A protein surface that mixes charged and nonpolar groups poses an awkward chemical problem. A binder must cover the nonpolar parts, yet any charge it buries gives up water and needs a partner in return. The site considered here, on a TatD family hydrolase from Desulfosarcina, was such a surface, formed largely from loops. The structures and outcomes below are computational predictions, and none came from an assay.

The target had this sequence: MKSILDSHVHLDLILRHHPHRLQWLKENSCAVVSWSYFEGVESVAQLEASLQAKADCIRTLTAAGLNCHYLAGIHPRSMPPDLKPSQIGPILEPFIDDPACLGIGEIGLETGDAREREVFVAQLEIGRRLLKRRKRIGVHTPRSDKRRITAVILEILDRFPELRPGLVVDHCTVETIGAVLEAGFWAGVTLSPAKTAWPEMTRIVSIHADQVDRIMCNTDSGSMFFEDAVRCRHRDDLPEALREKLFYLNASTFFNLN

The starting minibinder, 84 residues long, had this sequence: MIIVKNYDDFKKFVSSLNEEQSVALARLAKKYSDKYPKDFGKNPIRIKFFEDLEKEFGSSFVKIDDGYINDEKGFIRFKYYLFI

This is the structural model for those sequences.
Amino acid sequence: MKSILDSHVHLDLILRHHPHRLQWLKENSCAVVSWSYFEGVESVAQLEASLQAKADCIRTLTAAGLNCHYLAGIHPRSMPPDLKPSQIGPILEPFIDDPACLGIGEIGLETGDAREREVFVAQLEIGRRLLKRRKRIGVHTPRSDKRRITAVILEILDRFPELRPGLVVDHCTVETIGAVLEAGFWAGVTLSPAKTAWPEMTRIVSIHADQVDRIMCNTDSGSMFFEDAVRCRHRDDLPEALREKLFYLNASTFFNLN
Amino acid sequence: MIIVKNYDDFKKFVSSLNEEQSVALARLAKKYSDKYPKDFGKNPIRIKFFEDLEKEFGSSFVKIDDGYINDEKGFIRFKYYLFI
């Protein structure tokens, strides 16, 4: 049985909509990292409750034998209107101490407006202070205007060079991954019918062969469930050693999960 | 038949899909997002997407109500619900 680490899912949504898939993950030796995203967050209190419910979900599923971990964070589409940057540290601190919490995520930009940038920077500052604790940072890049917004994200990240070994920029495509890798960050590629197809992934690997050790794959499964991390791990049109890196070793190294 | 009158109905529709149907929905949404990166949430593109969705799944299986067809905010929430 080949080990797999799906480096980006929304496990609370998987539990809600696809509970039978939890057993499927166990049967396929597929560990997961669940990144934080919450729909319809209208207050700081609701954000805090949502983060607590996610942490509780991970604890419950770990006790049930699922190999799962999470990132705690404020997604650019989950910012309550009453959120002030000074509150972010206290909001996240209880979760950072949880051994199942591997760090901060899903953070980043959606439209790149001033408020998103302010909240993104505040979370990067917290992540900077957590480097010595080996906590990691998971960064979202949006579907809309992806090339431009990814460039804005990288411009902001240029202020944080010390984060390079502990930050992954996710949802990369053949068009954006080169800039992410050249900037020195880890890159995530989301393989699913909704995002990157396998032929594009093989092109990415071909173009960026010398930097493949900083590339990891995931499905972003949540409201929909995708089998691509398991299916692609077993494809025979890339060498086994490379598939092991893309679907297990690189993410395991990045998140300190061995 | 599932009648989608609002965003909550859309979430129920998504939850009712089997694996093959979920892949079909994801491919359709990606097709529109790739082709119309700035306009996918706007009319007439939103209307055309819903027409193609009804064709893909069959009008005996799903119908998008005019109330939801005209709900740009609900459509934007649908996009974010599918693609996090």

In the starting model, the binder's first helix lay beside target His17 and Glu39, and its second crossed target Pro193, Ala194, Lys195, Met224 and Phe226. Its fifth helix and short tail reached target residues including His10, Tyr37, Arg77, Arg143 and Ser223. Mutations always refer to the binder, and each design was compared with the parent sequence, meaning the best one found up to that point.

The first design carried p.Leu82Ala, and its predicted affinity was far lower than that of the parent sequence. Binder Leu82, in the fifth helix, had rested against target Met224. With alanine there, no reliable placement of the binder emerged. The methyl group was probably too short to maintain the hydrophobic contact, and leucine was retained.

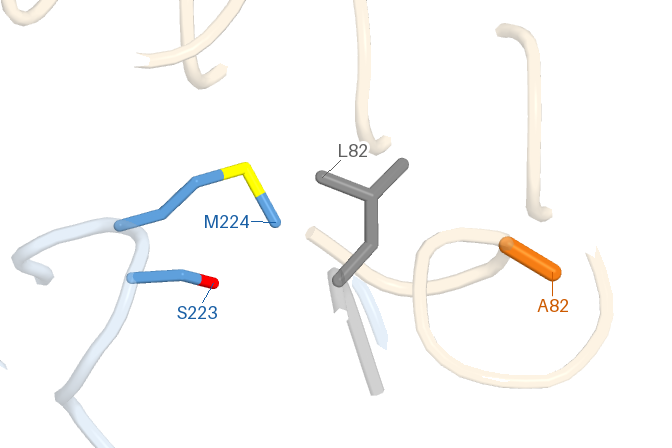
The p.Leu82Ala variant is overlaid on the earlier design's pose near target Ser223 and Met224, with the old side chain gray, the new one orange and target residues blue. These views use one predicted model apiece and draw its polar contacts as dashes; the text goes by what most predictions agree on, which may be fewer bonds.

The p.Tyr80Asp variant was predicted to associate with the target more readily than the parent sequence. Binder Tyr80, also in the fifth helix, had leaned against target Arg77, whereas aspartate formed a salt bridge with it. A carboxylate plausibly complemented the positive guanidinium group better than the ring had. This design became the parent sequence.

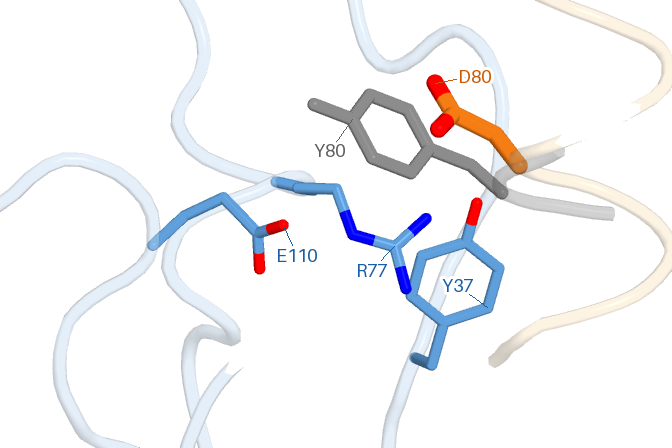
The p.Tyr80Asp site is shown with target Tyr37, Arg77 and Glu110.

As a result of p.Phe83Tyr and p.Ile84Val together, predicted affinity was lost. In the binder's tail, Tyr83 preserved phenylalanine's backbone hydrogen bond to target Arg77 and its contact with Arg143, but no longer met Ala194. Val84, like isoleucine, lay against target His10 and Tyr37. Either the added hydroxyl or the smaller terminal residue could have loosened the fit, and neither was adopted.

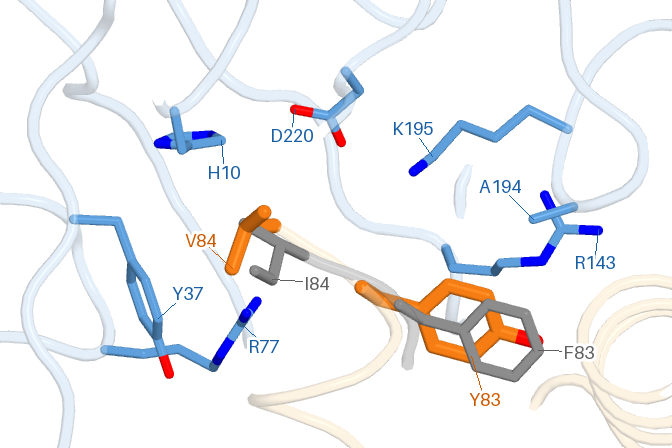
Mutations p.Phe83Tyr and p.Ile84Val are shown among target His10, Tyr37, Arg77, Arg143 and Ala194.

The p.Tyr7Trp variant of the binder lost affinity in the calculation. Tyrosine, in the first helix, had both touched target Glu39 and formed a hydrogen bond with it, and tryptophan did the same. The contacts therefore left the loss unexplained, although an indole NH and a phenolic hydroxyl differ in reach and direction. Tyrosine stayed.

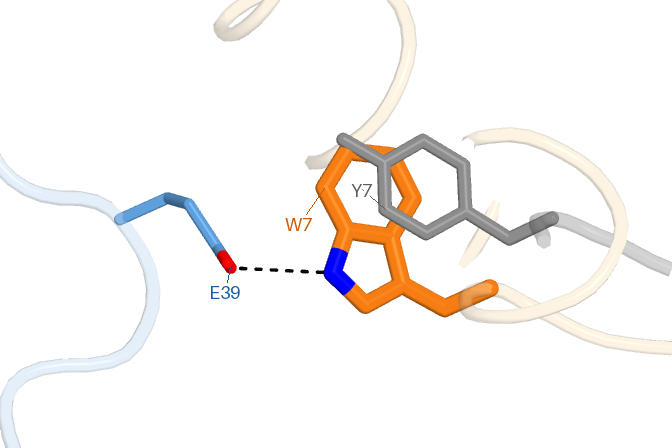
The p.Tyr7Trp site is shown beside target Glu39.

When p.Glu19Tyr was introduced, the modelled complex was tighter. Near the start of the second helix, binder Glu19 had formed a salt bridge with target Arg231 while pressing against the like-charged Glu227. Tyrosine lay against both of these and also reached target Phe226. Relief of repulsion and a broader contact surface probably outweighed the lost ion pair. The salt bridge from binder Asp80 to target Arg77 also disappeared in this model, but the design became the parent sequence.

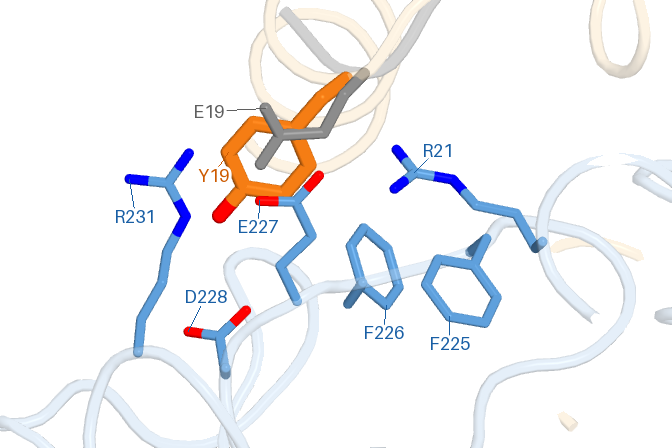
The p.Glu19Tyr site is shown with target Arg21, Phe226, Glu227 and Arg231.

The next design, p.Tyr19Pro, seemingly had far lower predicted affinity than its parent. Proline only grazed target Arg21 and Glu227, giving up tyrosine's broad contact with Phe226, Glu227 and Arg231. Since proline is also uncharged, the result suggested that removing a negative charge was insufficient without a side chain able to cover this patch. Tyr19 remained.

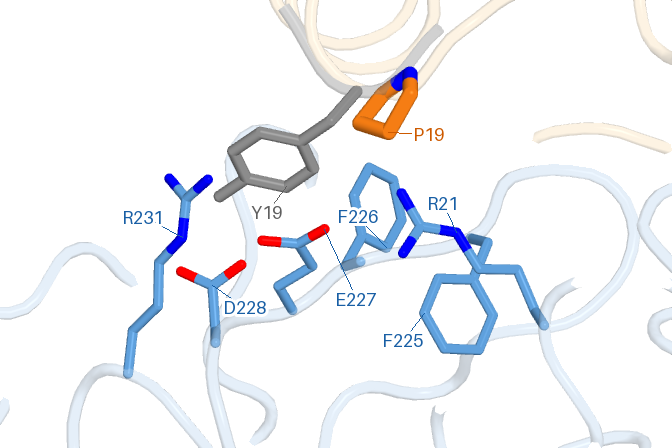
The p.Tyr19Pro site is shown with target Arg21, Phe226, Glu227 and Arg231.

A design combining p.Arg27Ile and p.Phe83Tyr was expected to associate far less readily than the parent sequence. At binder position 27, in the second helix, both arginine and isoleucine merely brushed target Pro193. Tyr83 again held its contacts with target Arg77 and Arg143 while losing Ala194. These small differences did not account for so large a decline, and the pair was discarded.

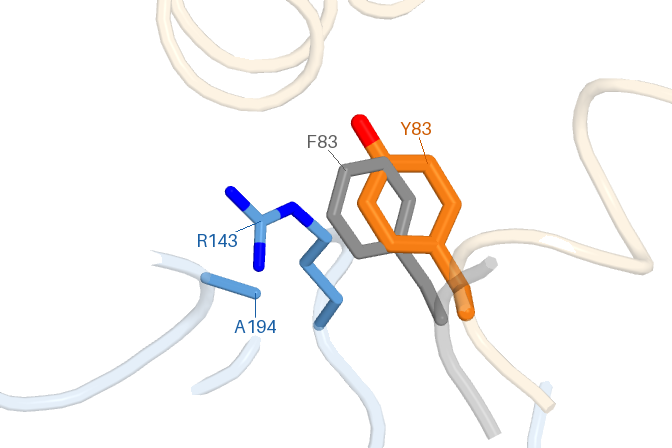
The p.Phe83Tyr mutation of this pair is shown beside target Arg143 and Ala194.

With p.Phe10Ala and p.Tyr81Phe together, computed affinity was gained. Binder position 10, in the first helix, had no persistent target contact with either residue. In the fifth helix, Phe81 gave up tyrosine's hydrogen bond to target His17 but lay against that residue, and preserved both the side-chain contact and the backbone hydrogen bond with Ser223. Elsewhere, binder Lys30 no longer sat near the like-charged target Arg143, and binder Ser33 lost its hydrogen bond to it. The hydroxyl at position 81 appeared dispensable, but the gain could not be assigned to either mutation alone. Both entered the parent sequence.

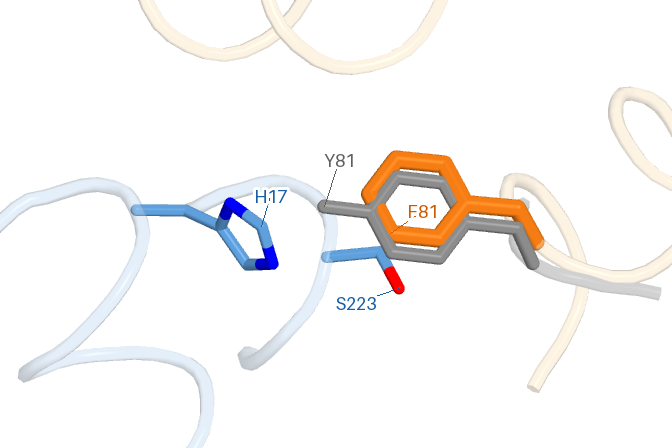
The p.Tyr81Phe mutation of this pair is shown with target His17 and Ser223.

The p.Ala26Met variant roughly kept its predicted affinity. At this second-helix position, methionine touched the same target residues as alanine: Pro193, Ala194, Met224 and Phe226. Binder Val14 now met target Met224, Tyr19 formed a hydrogen bond with target Asp228, and Glu20 paired with target Arg231, while Lys30 left target Lys195. The nonpolar patch apparently accommodated a longer, flexible side chain without net benefit, so alanine stayed.

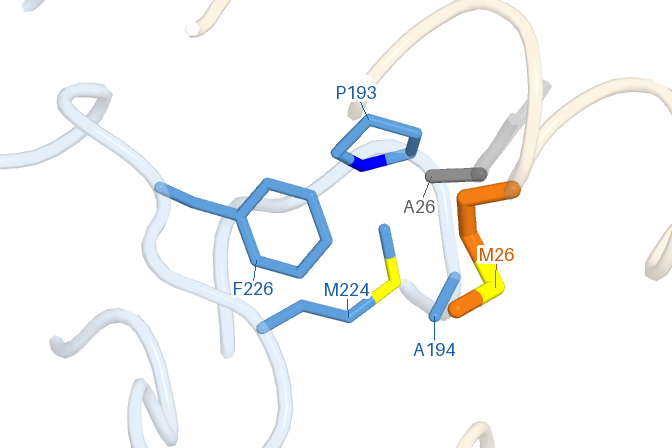
The p.Ala26Met site is shown against target Pro193, Ala194, Met224 and Phe226.

When p.Val14Tyr and p.Leu82Phe were introduced, the predicted complex was far weaker. Binder Val14, in the first helix, had only skimmed target His18, Ser223 and Met224, whereas tyrosine engaged them fully. Phe82 still met Met224. However, binder Lys11 lost its salt bridge to target Glu39, Ser15 its close contact with target His17, and Asp80 a backbone hydrogen bond to target Arg77. The added rings may have crowded the region around Met224 and displaced neighboring contacts. Neither was kept.

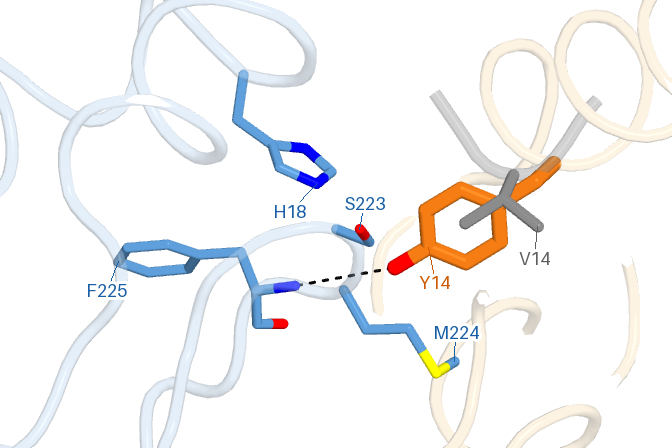
Mutation p.Val14Tyr of this pair is shown with target His18, Ser223, Met224 and Phe225.

Tested alone, p.Phe83Tyr gave a lower predicted affinity than the parent sequence. This time the ring touched both target Arg143 and Ala194, but the backbone hydrogen bonds from binder positions 80 and 83 to target Arg77 were lost. Binder Lys30 left target Lys195 and approached the like-charged Arg143, while Ile84 picked up target Leu13. Although the lost contacts varied among the Tyr83 designs, each was consistent with a hydroxyl fitting poorly here. Phenylalanine was retained.

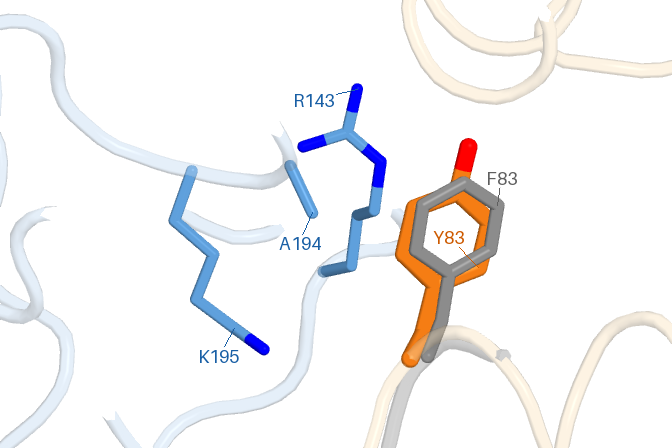
The p.Phe83Tyr site is shown with target Arg143, Ala194 and Lys195.

The p.Asp34Glu variant was predicted to associate about as readily as its parent. Binder Asp34, in the second helix, had been at the fringe of target Arg143, and glutamate found no lasting partner. Binder Ser33 regained its hydrogen bond to Arg143, and Lys30 exchanged its close contact with target Lys195 for a hydrogen bond to that residue's backbone. Lengthening a peripheral acid apparently mattered little, and aspartate stayed.

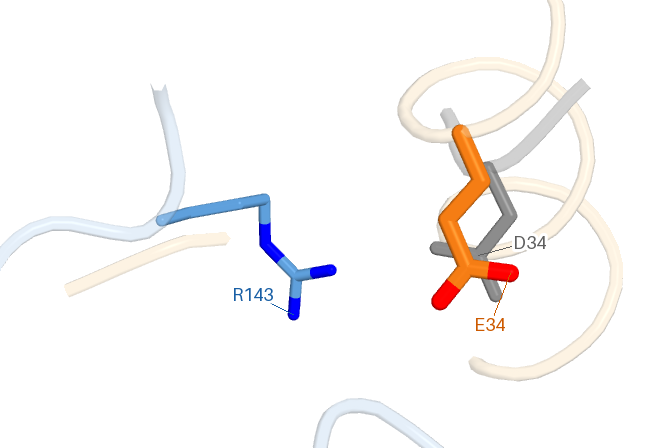
The p.Asp34Glu site is shown near target Arg143.

As a result of p.Phe83Glu and p.Ile84Arg, affinity was lost in the model. Glu83 touched target Arg143 without forming a salt bridge, and lacked phenylalanine's Ala194 contact and backbone bond to target Arg77. Arg84 left target His10 but stayed against Tyr37, forming hydrogen bonds to Tyr37 and Ser223 and a salt bridge to Glu39. Binder Tyr19 gained a hydrogen bond to target Asp228, but Lys11, Lys30 and Asp80 lost their links to target Glu39, Lys195 and Arg77, respectively. The new polar bonds probably could not repay the loss of nonpolar contact and the cost of shedding water. The original tail was kept.

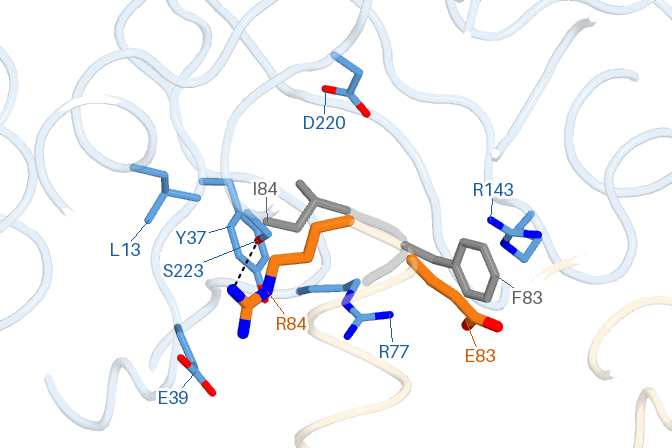
Mutations p.Phe83Glu and p.Ile84Arg are shown among target Tyr37, Glu39, Arg77, Arg143 and Ser223.

The p.Tyr19Asp variant lost predicted affinity. Aspartate formed a salt bridge with target Arg21, but surrendered the ring's contacts with Phe226, Glu227 and Arg231 and placed a negative charge near Glu227. As with the original glutamate, an ion pair seemed a poor exchange for coverage of this patch. Tyrosine was retained.

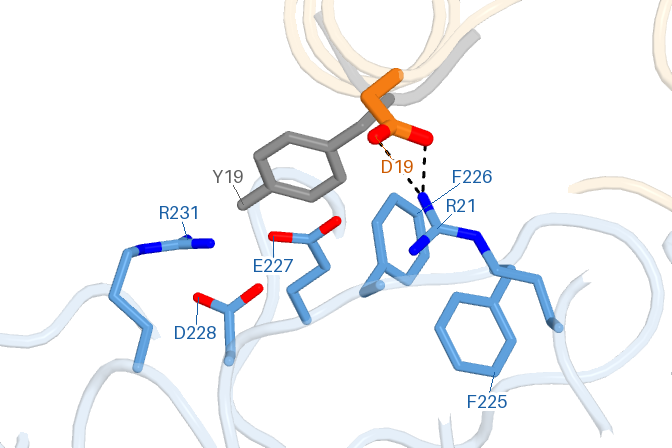
The p.Tyr19Asp site is shown with target Arg21, Phe226, Glu227 and Arg231.

When p.Lys31Ala and p.Asn70Lys were introduced, the modelled complex was essentially no different in strength. These binder positions, in the second and fourth helices, made no sustained contact with the target before or after mutation, which probably explained the indifference. The parent sequence was unchanged.

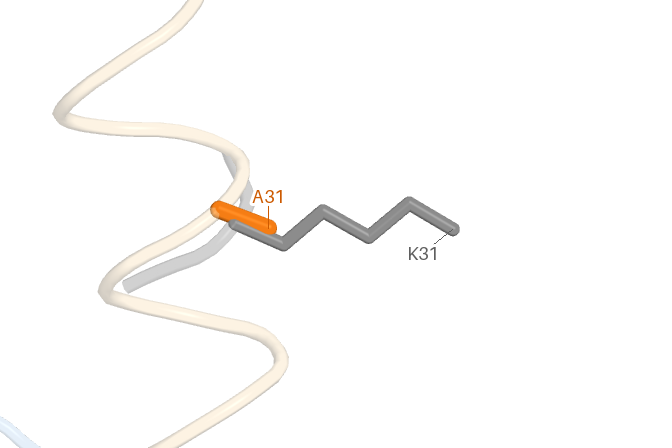
The p.Lys31Ala mutation is shown with no target residue near enough to be drawn.

For p.Phe81Leu, computed affinity was far lower than that of the parent sequence. Leucine still touched target Ser223, but lost phenylalanine's backbone hydrogen bond to it and the contact with His17. Binder Lys11, Ala26 and Asp80 also lost their links to target Glu39, Met224 and Arg77, respectively. Because tyrosine and phenylalanine had both spanned His17 and Ser223, an aromatic ring seemed to matter more than hydrophobicity alone. Phe81 stayed.

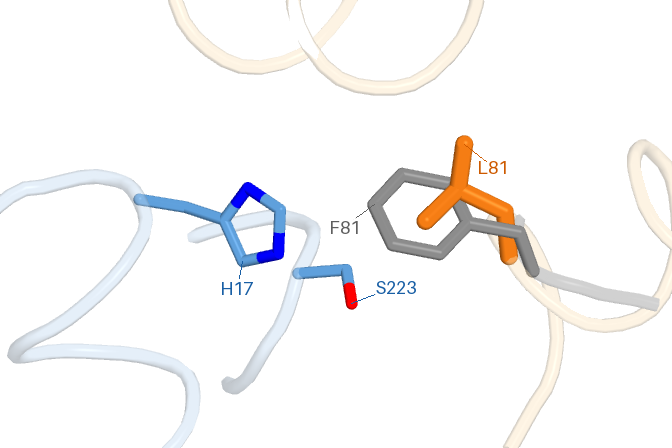
The p.Phe81Leu site is shown with target His17 and Ser223.

A design bearing p.Asp34Ser and p.Arg77Phe was predicted to associate far less readily than its parent. Ser34 lacked aspartate's marginal contact with target Arg143. Binder Arg77, in the fifth helix, had formed a salt bridge with target Glu39, whereas phenylalanine found no stable partner. Binder Lys30 again shifted to a hydrogen bond with the backbone of target Lys195. The missing salt bridge was the likelier cause, although it was not tested separately, and neither mutation was adopted.

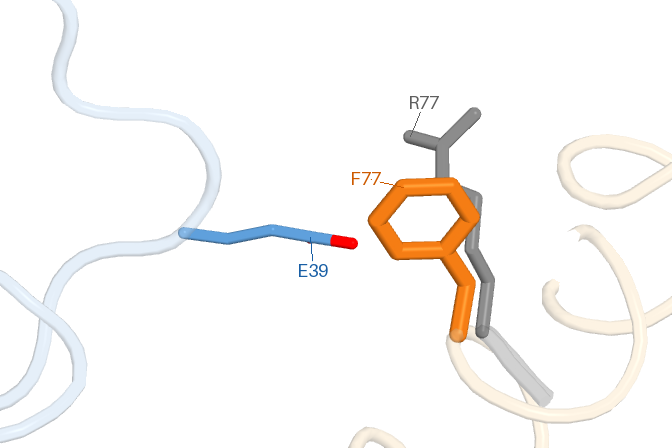
The p.Arg77Phe mutation of this pair is shown beside target Glu39.

The best design overall thus carried p.Phe10Ala, p.Glu19Tyr, p.Tyr80Asp and p.Tyr81Phe. It was predicted to bind far better than the starting minibinder, with a confidently modelled interface.

Its sequence was: MIIVKNYDDAKKFVSSLNYEQSVALARLAKKYSDKYPKDFGKNPIRIKFFEDLEKEFGSSFVKIDDGYINDEKGFIRFKDFLFI

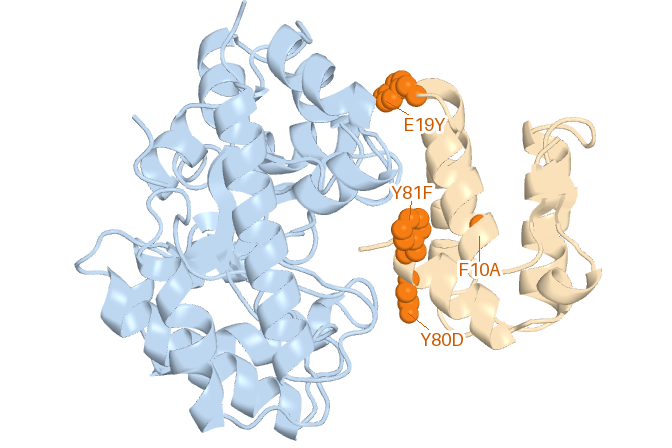
The final complex is shown with the target pale blue, the binder pale orange and side chains that differ from the start as orange spheres.

Taken together, the predictions favored a closely fitted, largely nonpolar end to the binder: an aromatic ring at position 81 against target His17 and Ser223, leucine at 82 against Met224, phenylalanine at 83 against Arg143 and Ala194, and isoleucine at 84 against His10 and Tyr37. Aspartate was preferred to tyrosine at binder position 80, although its final link to target Arg77 was a backbone hydrogen bond. In the second helix, they favored tyrosine at 19 across target Phe226, Glu227 and Arg231, while either alanine or methionine suited the nonpolar patch at 26. Target Glu39 was best served by binder Tyr7, Lys11 and Arg77.

The predictions argued against alanine at binder position 82, leucine at 81, tyrosine at 83, tryptophan at 7, and an acid or proline at 19. From paired mutations, they also cautioned against charging the tail, adding rings at both 14 and 82, or removing the positive charge at 77. On this surface, an added contact was not enough if it came at the expense of those around it.